Student: The target is the Coat F domain-containing protein from Paenibacillaceae.

Target sequence: MPITAKELEYIADSMSNEDLLIKQCTAAAASCTNPQIQQVLLHQSQVHMQHYQALLNCLQQHQAIAPTQPQS

Starting antibody Fv, numbered sequentially along each chain: VH: QVQLVQSGAEVKKPGSSVKVSCKASGYPFSHLNISWVRQAPGQGLEYLGIIVLVPNYRNYNEKFKGRVTITADKSTSTAYMELSSLRSEDTAVYYCARKLALSGDDDENRPVWGQGTMVTVSS VL: DVVMTQSPLSLPVTLGQPASISCRSSQSLVDSYGDNLLYWFQQRPGQSPRRLIYEASNRDSGVPDRFSGSGSGTDFTLKISRVEAEDVGVYYCMQAIQVSVTFGQGTKLEIK

This is the structural model for those sequences.
């Protein structure tokens, strides 16, 4: 089922936000010395990776209708 | 505070190509989602396509598929639109725009447009 | 593709009087959530377009309350209750029900 332009831009914004949070949580965990806090940050990074993948799957489900173009 | 600044005007001959740039500032590079719209003199607005940098998704108006290529450079926060096999009817102002189809009136959901780039195709 | 048809294409209006612009789509603009994916843009002479209305009837921040949008499905209207000199320009409707958005032909509003 094809997505709307509104849905595409919301999915895109959401994926961009998740990507940023993955990077921020991973960087914070790398500089953290408290093991319990480090584990929370790594867990949060994993949660955001799962959200990112769910959004990507949603977008890819619609790509059978709206194909990806080559990157130059 | 988000700004889109486009490259300068171009004069091209039929059969050549043009590449217009759109530099974004004032927001994270990971949110580079740019649509391209053109406007022939005295005419209306016409959608060309969109690039979504993450996850590297593109969509093109079928009328221009095969002639339009939209790309981005993460390091410079710049999107590009290239139109090949130019004809006189491609003479237009070319705009880039961010978040053209979102809804909501806050700064994050309001569209931002570049200043436009005049492309003149003449023999 | 969704065809967007505006009327009138030229709209001379006396200053201080109301103006009404019609936009009709070739298919329903209602999405699966019940929202009308219809947007109105204003382009003043020599400027880039500016969004006025999103989802048929919601006015953007900073847009004067003399502007209002209405309609649903395939028939939409933009109204200006009292035209001011700064309202001169071209008005476009845009559909976002498809990824490839399309615009109406534009309505040129002029003060007569």
């Amino acid at each position: 089922m094809p997505i709307t332009a509104k849905e595409l831009e919301y999915i895109a914004d959401s994926m961009s936000n998740e990507d940023l949070l993955i990077k921020q949580c991973t960087a914070a965990a790398a500089s953290c010395t408290n093991p319990q806090i480090q584990q929370v940050l790594l867990h949060q990074s994993q949660v955001h990776m799962q959200h990112y993948q769910a959004l990507l799957n949603c977008l890819q489900q619609h790509q059978a209708i709206a194909p990806t173009q080559p990157q130059s | 505070q988000v700004q889109l600044v486009q490259s300068g005007a171009e004069v091209k001959k039929p059969g050549s190509s043009v590449k217009v740039s759109c530099k974004a500032s004032g927001y994270p590079f990971s949110h580079l989602n740019i649509s391209w719209v053109r406007q022939a003199p005295g005419q209306g607005l016409e959608y060309l396509g969109i690039i979504v940098l993450v996850p590297n998704y593109r969509n093109y108006n079928e009328k221009f598929k095969g002639r339009v290529t939209i790309t981005a450079d993460k390091s410079t926060s710049t999107a590009y639109m290239e139109l090949s096999s130019l004809r006189s009817e491609d003479t237009a102002v070319y705009y880039c725009a961010r978040k053209l189809a979102l809804s909501g009136d806050d700064d994050e959901n309001r569209p931002v447009w570049g200043q436009g780039t005049m492309v003149t195709v003449s023999s | 593709d969704v065809v967007m048809t505006q009327s009138p294409l030229s709209l001379p209006v006396t200053l201080g009087q109301p103006a009404s612009i019609s936009c009709r789509s070739s298919q329903s603009l209602v999405d699966s959530y019940g929202d009308n994916l219809l947007y109105w843009f204003q382009q003043r002479p020599g400027q880039s377009p500016r969004r006025l209305i999103y989802e048929a009837s919601n006015r953007d921040s900073g847009v004067p309350d003399r502007f209002s949008g209405s309609g649903s499905g395939t028939d939409f209207t933009l109204k200006i209750s009292r035209v001011e000199a700064e309202d001169v320009g071209v008005y476009y409707c845009m559909q976002a029900i498809q990824v490839s958005v399309t615009f109406g032909q534009g309505t040129k509003l002029e003060i007569k």

Tutor: Every structure and every change in binding here is a computed prediction, not a measurement.

Student: What does heavy-chain S to D at position 30 do to binding?

Tutor: Predicted binding is essentially unchanged. A backbone hydrogen bond to target S16 gives way to a salt bridge with target K23, but the like charge of target D19 nearby may cancel any gain. The starting design remains the template, the best design so far.

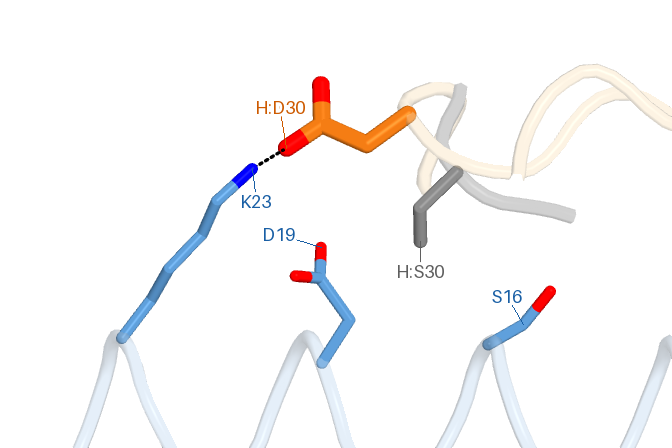
Heavy-chain S to D at position 30 near target S16, D19 and K23, with the old side chain gray, the new one orange and target residues blue. The close-ups each come from a single predicted structure, whose polar contacts are dashed; the description keeps to bonds found in a majority of the models.

Student: How does heavy-chain R to M at position 58 compare with the template?

Tutor: It matches closely in predicted affinity and is not kept. Contact with target Q69 disappears, so it probably contributes little.

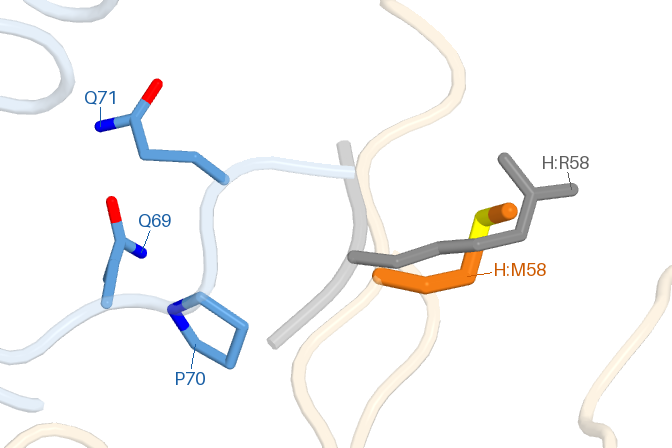
Heavy-chain R to M at position 58, with target Q69, P70 and Q71.

Student: True or false: binding weakens with heavy-chain N to T at position 56, R to K at 58 and A to H at 101.

Tutor: True, it is predicted to bind less well, so the template stays. Heavy-chain A101 sits against target A5 and E9, where histidine may not fit, but the variant has no reliable modelled placement and no single edit can be blamed.

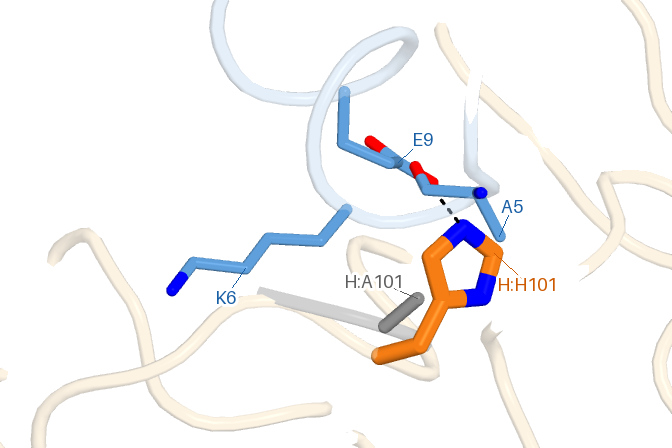
Heavy-chain A to H at position 101, with target A5, K6 and E9.

Student: Characterise the effect of heavy-chain L to H at position 100.

Tutor: Neutral in the prediction, and not kept. Both residues hydrogen-bond to target E9 through the backbone, which may explain the tolerance.

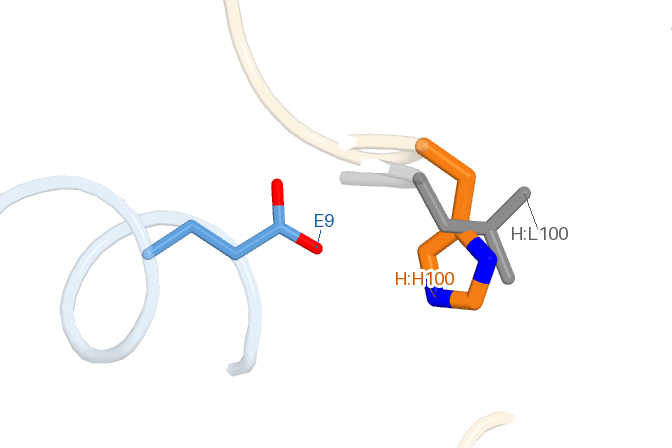
Heavy-chain L to H at position 100, with target E9.

Student: What follows from heavy-chain R to Q at position 58, A to S at 101 and L to D at 102?

Tutor: No real change in predicted binding, so the template stands. Heavy-chain Q58 leaves target Q69, and S101 still touches target A5 but loses the hydrogen bond to E9. Heavy-chain D102 lies near acidic target E9 and D13; new packing on target L8 and K6 may compensate.

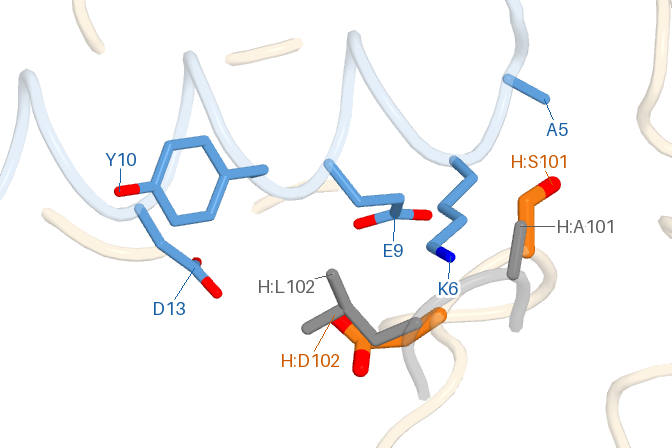
Heavy-chain A to S at position 101 and L to D at 102, with target A5, E9 and D13.

Student: How does heavy-chain R to Y at position 58, with light-chain Y to W at 39, compare?

Tutor: Predicted affinity is about level, and neither is kept. Heavy-chain Y58 meets target A66 instead of Q69, while light-chain W39 loses a glancing contact with target K6.

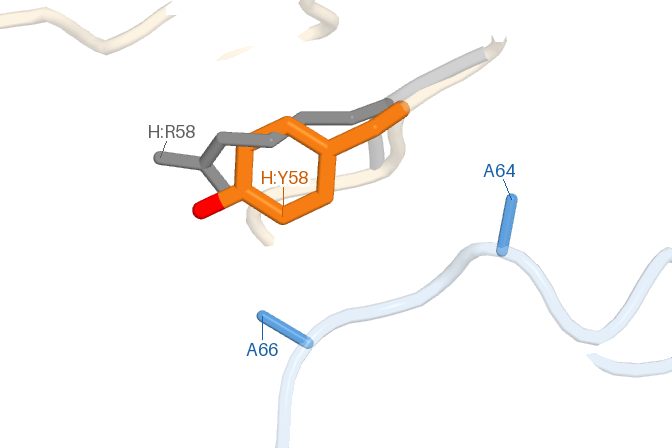
Heavy-chain R to Y at position 58, with target A64 and A66 and the old binder overlaid on the new pose.

Student: True or false: heavy-chain H to R at position 31 with N to G at 56 weakens binding.

Tutor: False; it is predicted to bind just as well, and the template stays. Arginine preserves the packing on target S16 and hydrogen bond to N17. Heavy-chain position 56 makes no lasting contact either way.

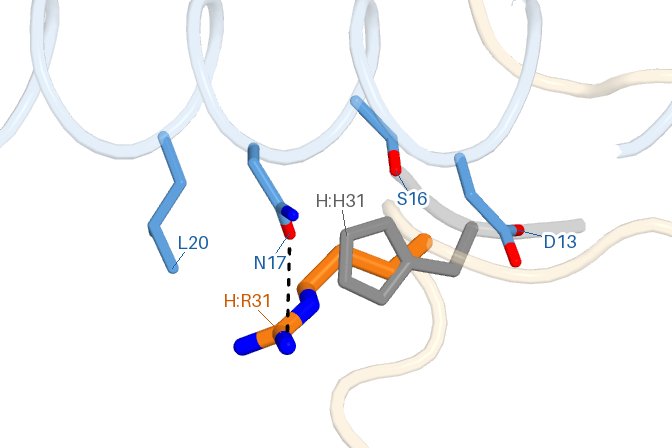
Heavy-chain H to R at position 31, with target S16 and N17.

Student: Characterise heavy-chain S to T at position 30.

Tutor: Neutral for predicted binding, and not kept. Threonine only grazes target S16, so the lost backbone hydrogen bond seems dispensable.

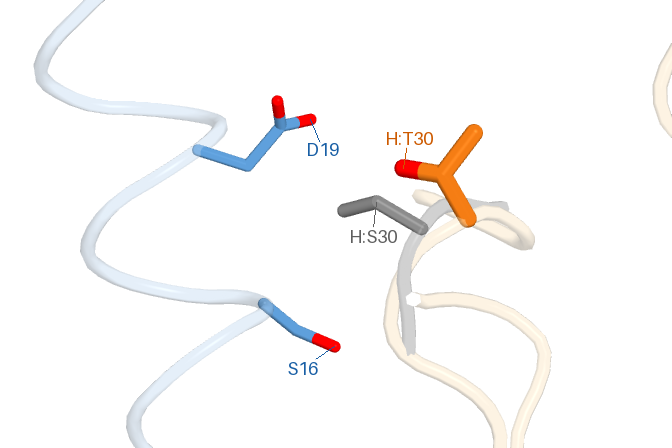
Heavy-chain S to T at position 30, with target S16 and D19.

Student: What consequence does heavy-chain L to N at position 102 have?

Tutor: Essentially none for predicted binding, so the template holds. Asparagine stays against target E9 but leaves Y10. Perhaps in compensation, heavy-chain N33 hydrogen-bonds to target E9 and heavy-chain V52 meets target L8.

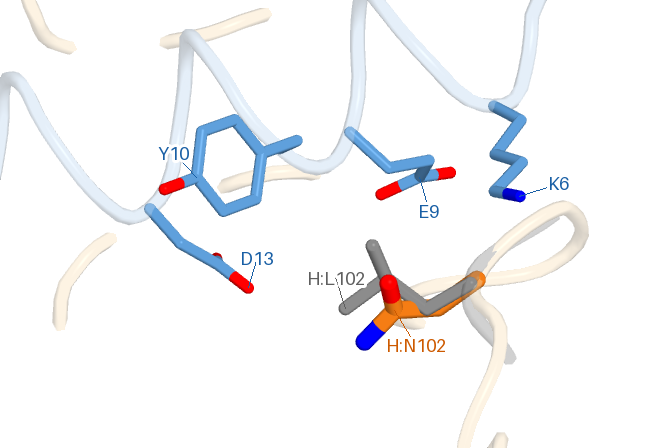
Heavy-chain L to N at position 102, with target E9 and Y10.

Student: How does heavy-chain S to I at position 30, with I to L at 50, compare?

Tutor: It is a close match in predicted affinity; neither is kept. Heavy-chain I30 retains the backbone bond to target S16. Heavy-chain L50 only brushes target L8 and E9, where isoleucine packs, while heavy-chain N33 comes against that glutamate.

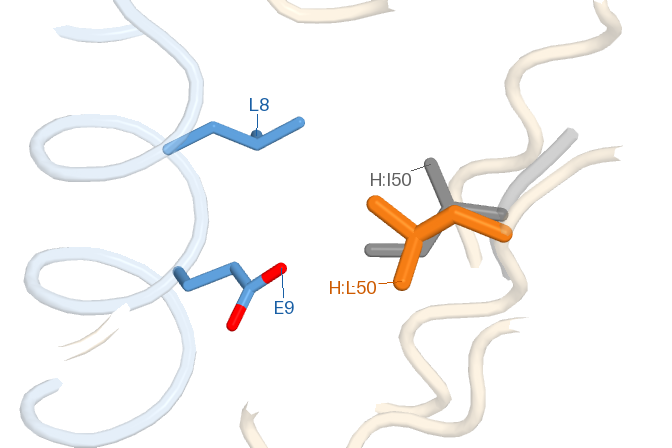
Heavy-chain I to L at position 50, with target L8 and E9.

Student: True or false: heavy-chain P to W at position 55 weakens binding.

Tutor: False; modelled binding is just as good, and the template stays. Tryptophan keeps the hydrophobic contacts with target M15, L56 and L59 and adds I65 and P67. Heavy-chain Y57 loses target Q63, however, which may offset the extra reach.

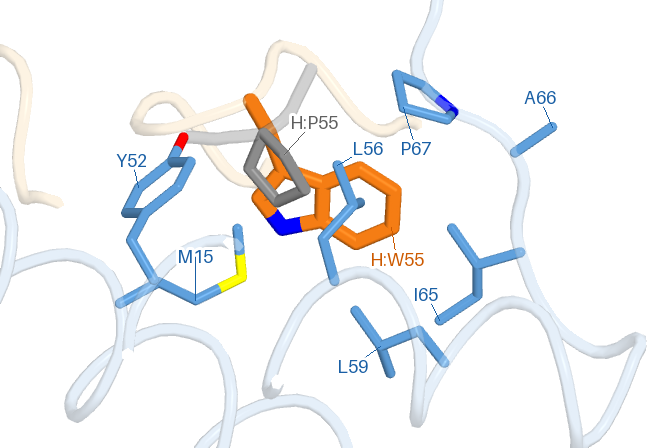
Heavy-chain P to W at position 55, with target M15, L56, L59, I65 and P67.

Student: Characterise heavy-chain I to Y at position 50 and N to Y at 56, with light-chain L to Q at 37.

Tutor: Unfavourable: predicted binding suffers, and all are dropped. In the template, heavy-chain I50 rests on target L8 and E9, and light-chain L37 on target T4 and K6. Added bulk or polarity could disturb that fit, but the new structure is too uncertain to tell.

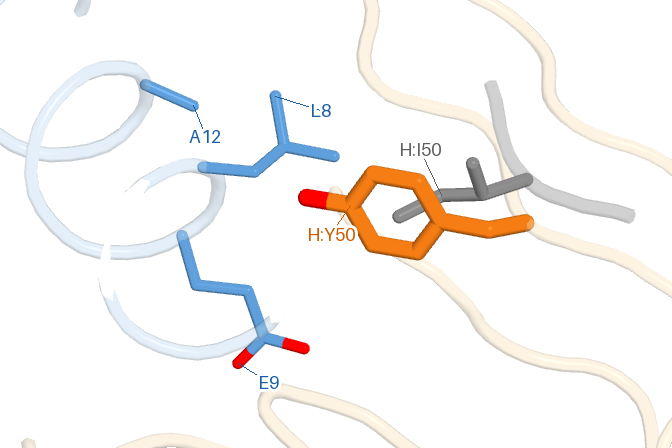
Heavy-chain I to Y at position 50, with target L8, E9 and A12.

Student: What comes of heavy-chain H to L at position 31, S to D at 103 and N to I at 109?

Tutor: Predicted binding is about unchanged, so none is kept. Hydrogen bonds to target N17 and Y10 go, as does the salt bridge from heavy-chain K99 to target D13. New contacts with target E9 and K6 do not clearly explain the tolerance.

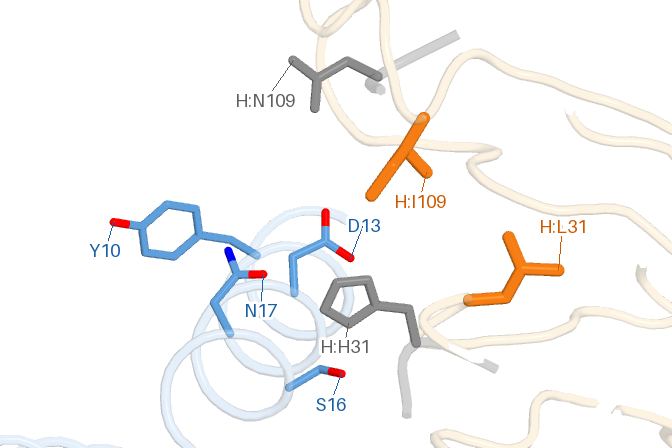
Heavy-chain H to L at position 31 and N to I at 109, with target Y10, D13, S16 and N17.

Student: How does light-chain Y to H at position 33 compare with the template?

Tutor: It matches in predicted affinity and is set aside. Losing a faint contact with target E7, and the hydrogen bond from heavy-chain H31 to target N17, appears to cost little.

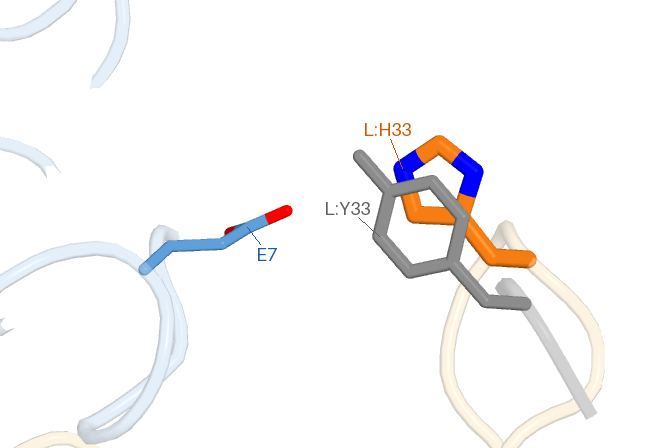
Light-chain Y to H at position 33, with target E7.

Student: True or false: heavy-chain P to V at position 55 with G to S at 104 weakens binding.

Tutor: False; it is expected to bind equally well, and the template remains. Valine covers target M15, L56 and L59 as proline does, and heavy-chain S104 finds no stable partner.

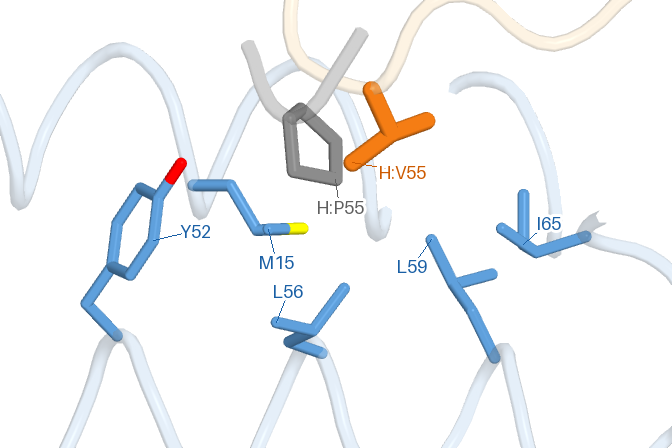
Heavy-chain P to V at position 55, with target M15, L56 and L59.

Student: Characterise heavy-chain R to M at position 58 and K to R at 99, with light-chain V to L at 101.

Tutor: Favourable: predicted binding improves, and this becomes the template. Heavy-chain K99 pairs only with target D13, whereas arginine's broad charged group bridges both E9 and D13, a helical turn apart. Heavy-chain A101 loses its hydrogen bond to target E9. Since the methionine is neutral alone and light-chain position 101 still just skims target A5, arginine is the likeliest cause, though this step does not isolate it.

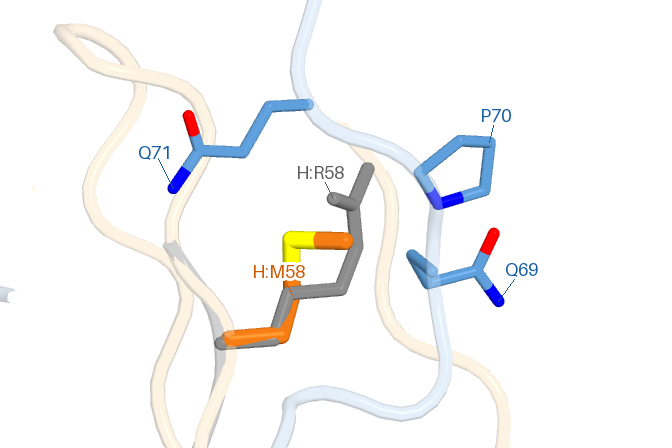
Heavy-chain R to M at position 58, with target Q69, P70 and Q71.

Student: What consequence does heavy-chain Y to W at position 57, with L to G at 102, have?

Tutor: Predicted binding becomes stronger, and both join the template. Tryptophan keeps tyrosine's contacts with target L8, L59 and Q63, reaches H62 and hydrogen-bonds to Q63; a large ring with a polar NH plausibly suits this mixed surface. Glycine gives up packing on target E9 and Y10, while heavy-chain S103 meets target K6 and light-chain Y33 meets target E7. Either edit could be responsible.

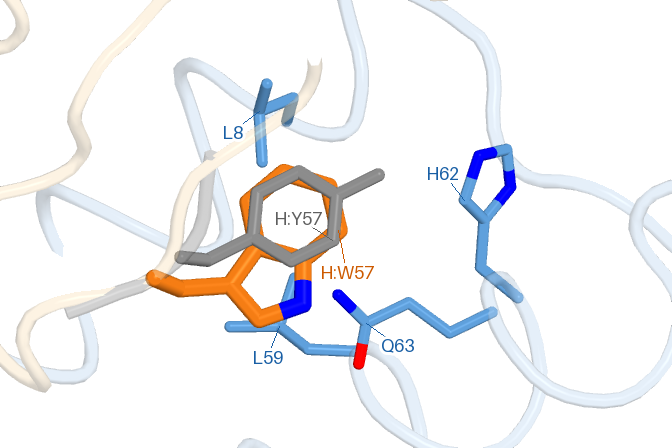
Heavy-chain Y to W at position 57, with target L8, L59, H62 and Q63.

Student: How does heavy-chain P to A at position 55 compare with that template?

Tutor: It outperforms it in predicted affinity and is kept. Alanine touches only target M15, giving up L56 and L59. Yet new hydrogen bonds link heavy-chain H31 to target D19 instead of N17, the heavy-chain V54 backbone to target Y52, and heavy-chain W57 to the target L59 backbone. As tryptophan and valine bring no gain on the earlier template, a small residue may let this CDR-H2 loop settle better.

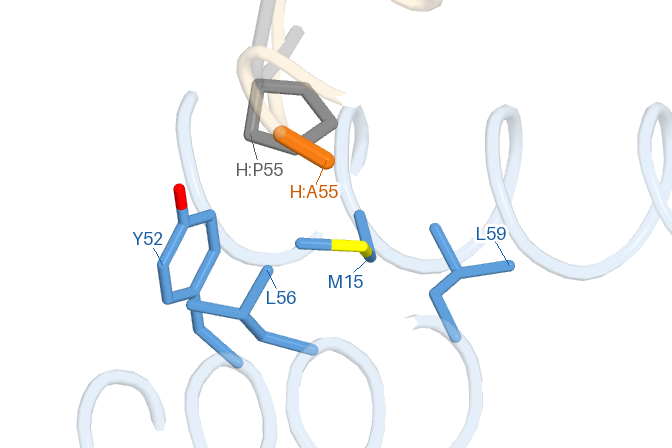
Heavy-chain P to A at position 55, with target M15, Y52, L56 and L59.

Student: Which design is best overall?

Tutor: This latest template, predicted to bind far better than the start. It carries heavy-chain A55, W57, M58, R99 and G102, and light-chain L101.

Final sequence: VH: QVQLVQSGAEVKKPGSSVKVSCKASGYPFSHLNISWVRQAPGQGLEYLGIIVLVANWMNYNEKFKGRVTITADKSTSTAYMELSSLRSEDTAVYYCARRLAGSGDDDENRPVWGQGTMVTVSS VL: DVVMTQSPLSLPVTLGQPASISCRSSQSLVDSYGDNLLYWFQQRPGQSPRRLIYEASNRDSGVPDRFSGSGSGTDFTLKISRVEAEDVGVYYCMQAIQVSLTFGQGTKLEIK

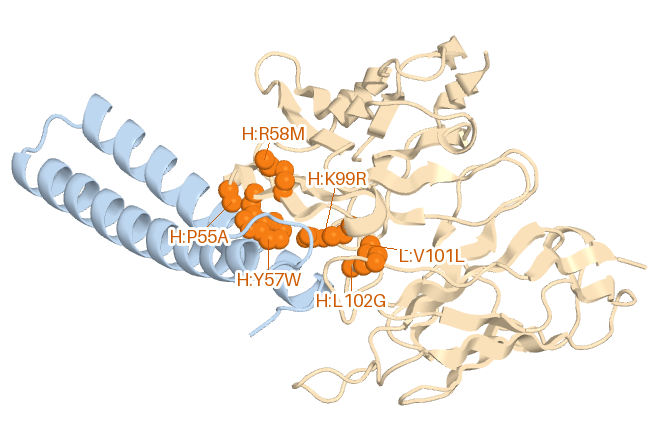
The final complex, with the target pale blue, the binder pale orange and side chains that differ from the start as orange spheres.

Student: What does this target want from a binder?

Tutor: The predictions favour complementary charges: arginine at heavy-chain 99 for target E9 and D13, and acidic light-chain D35 and E55, which no step tests, for target K6. Around target L8, M15 and L59, they favour tryptophan at heavy-chain 57 and a small alanine at 55, the only improvement isolated to one edit. Aliphatic heavy-chain I50 and V52 and light-chain L37 and V99 supply further packing, while heavy-chain 30 and 58 tolerate varied side chains.

The predictions caution against bulky rings at heavy-chain 50 and 101 and a polar residue at light-chain 37, though each warning comes from combined edits. Extra contact alone does not ensure better predicted binding.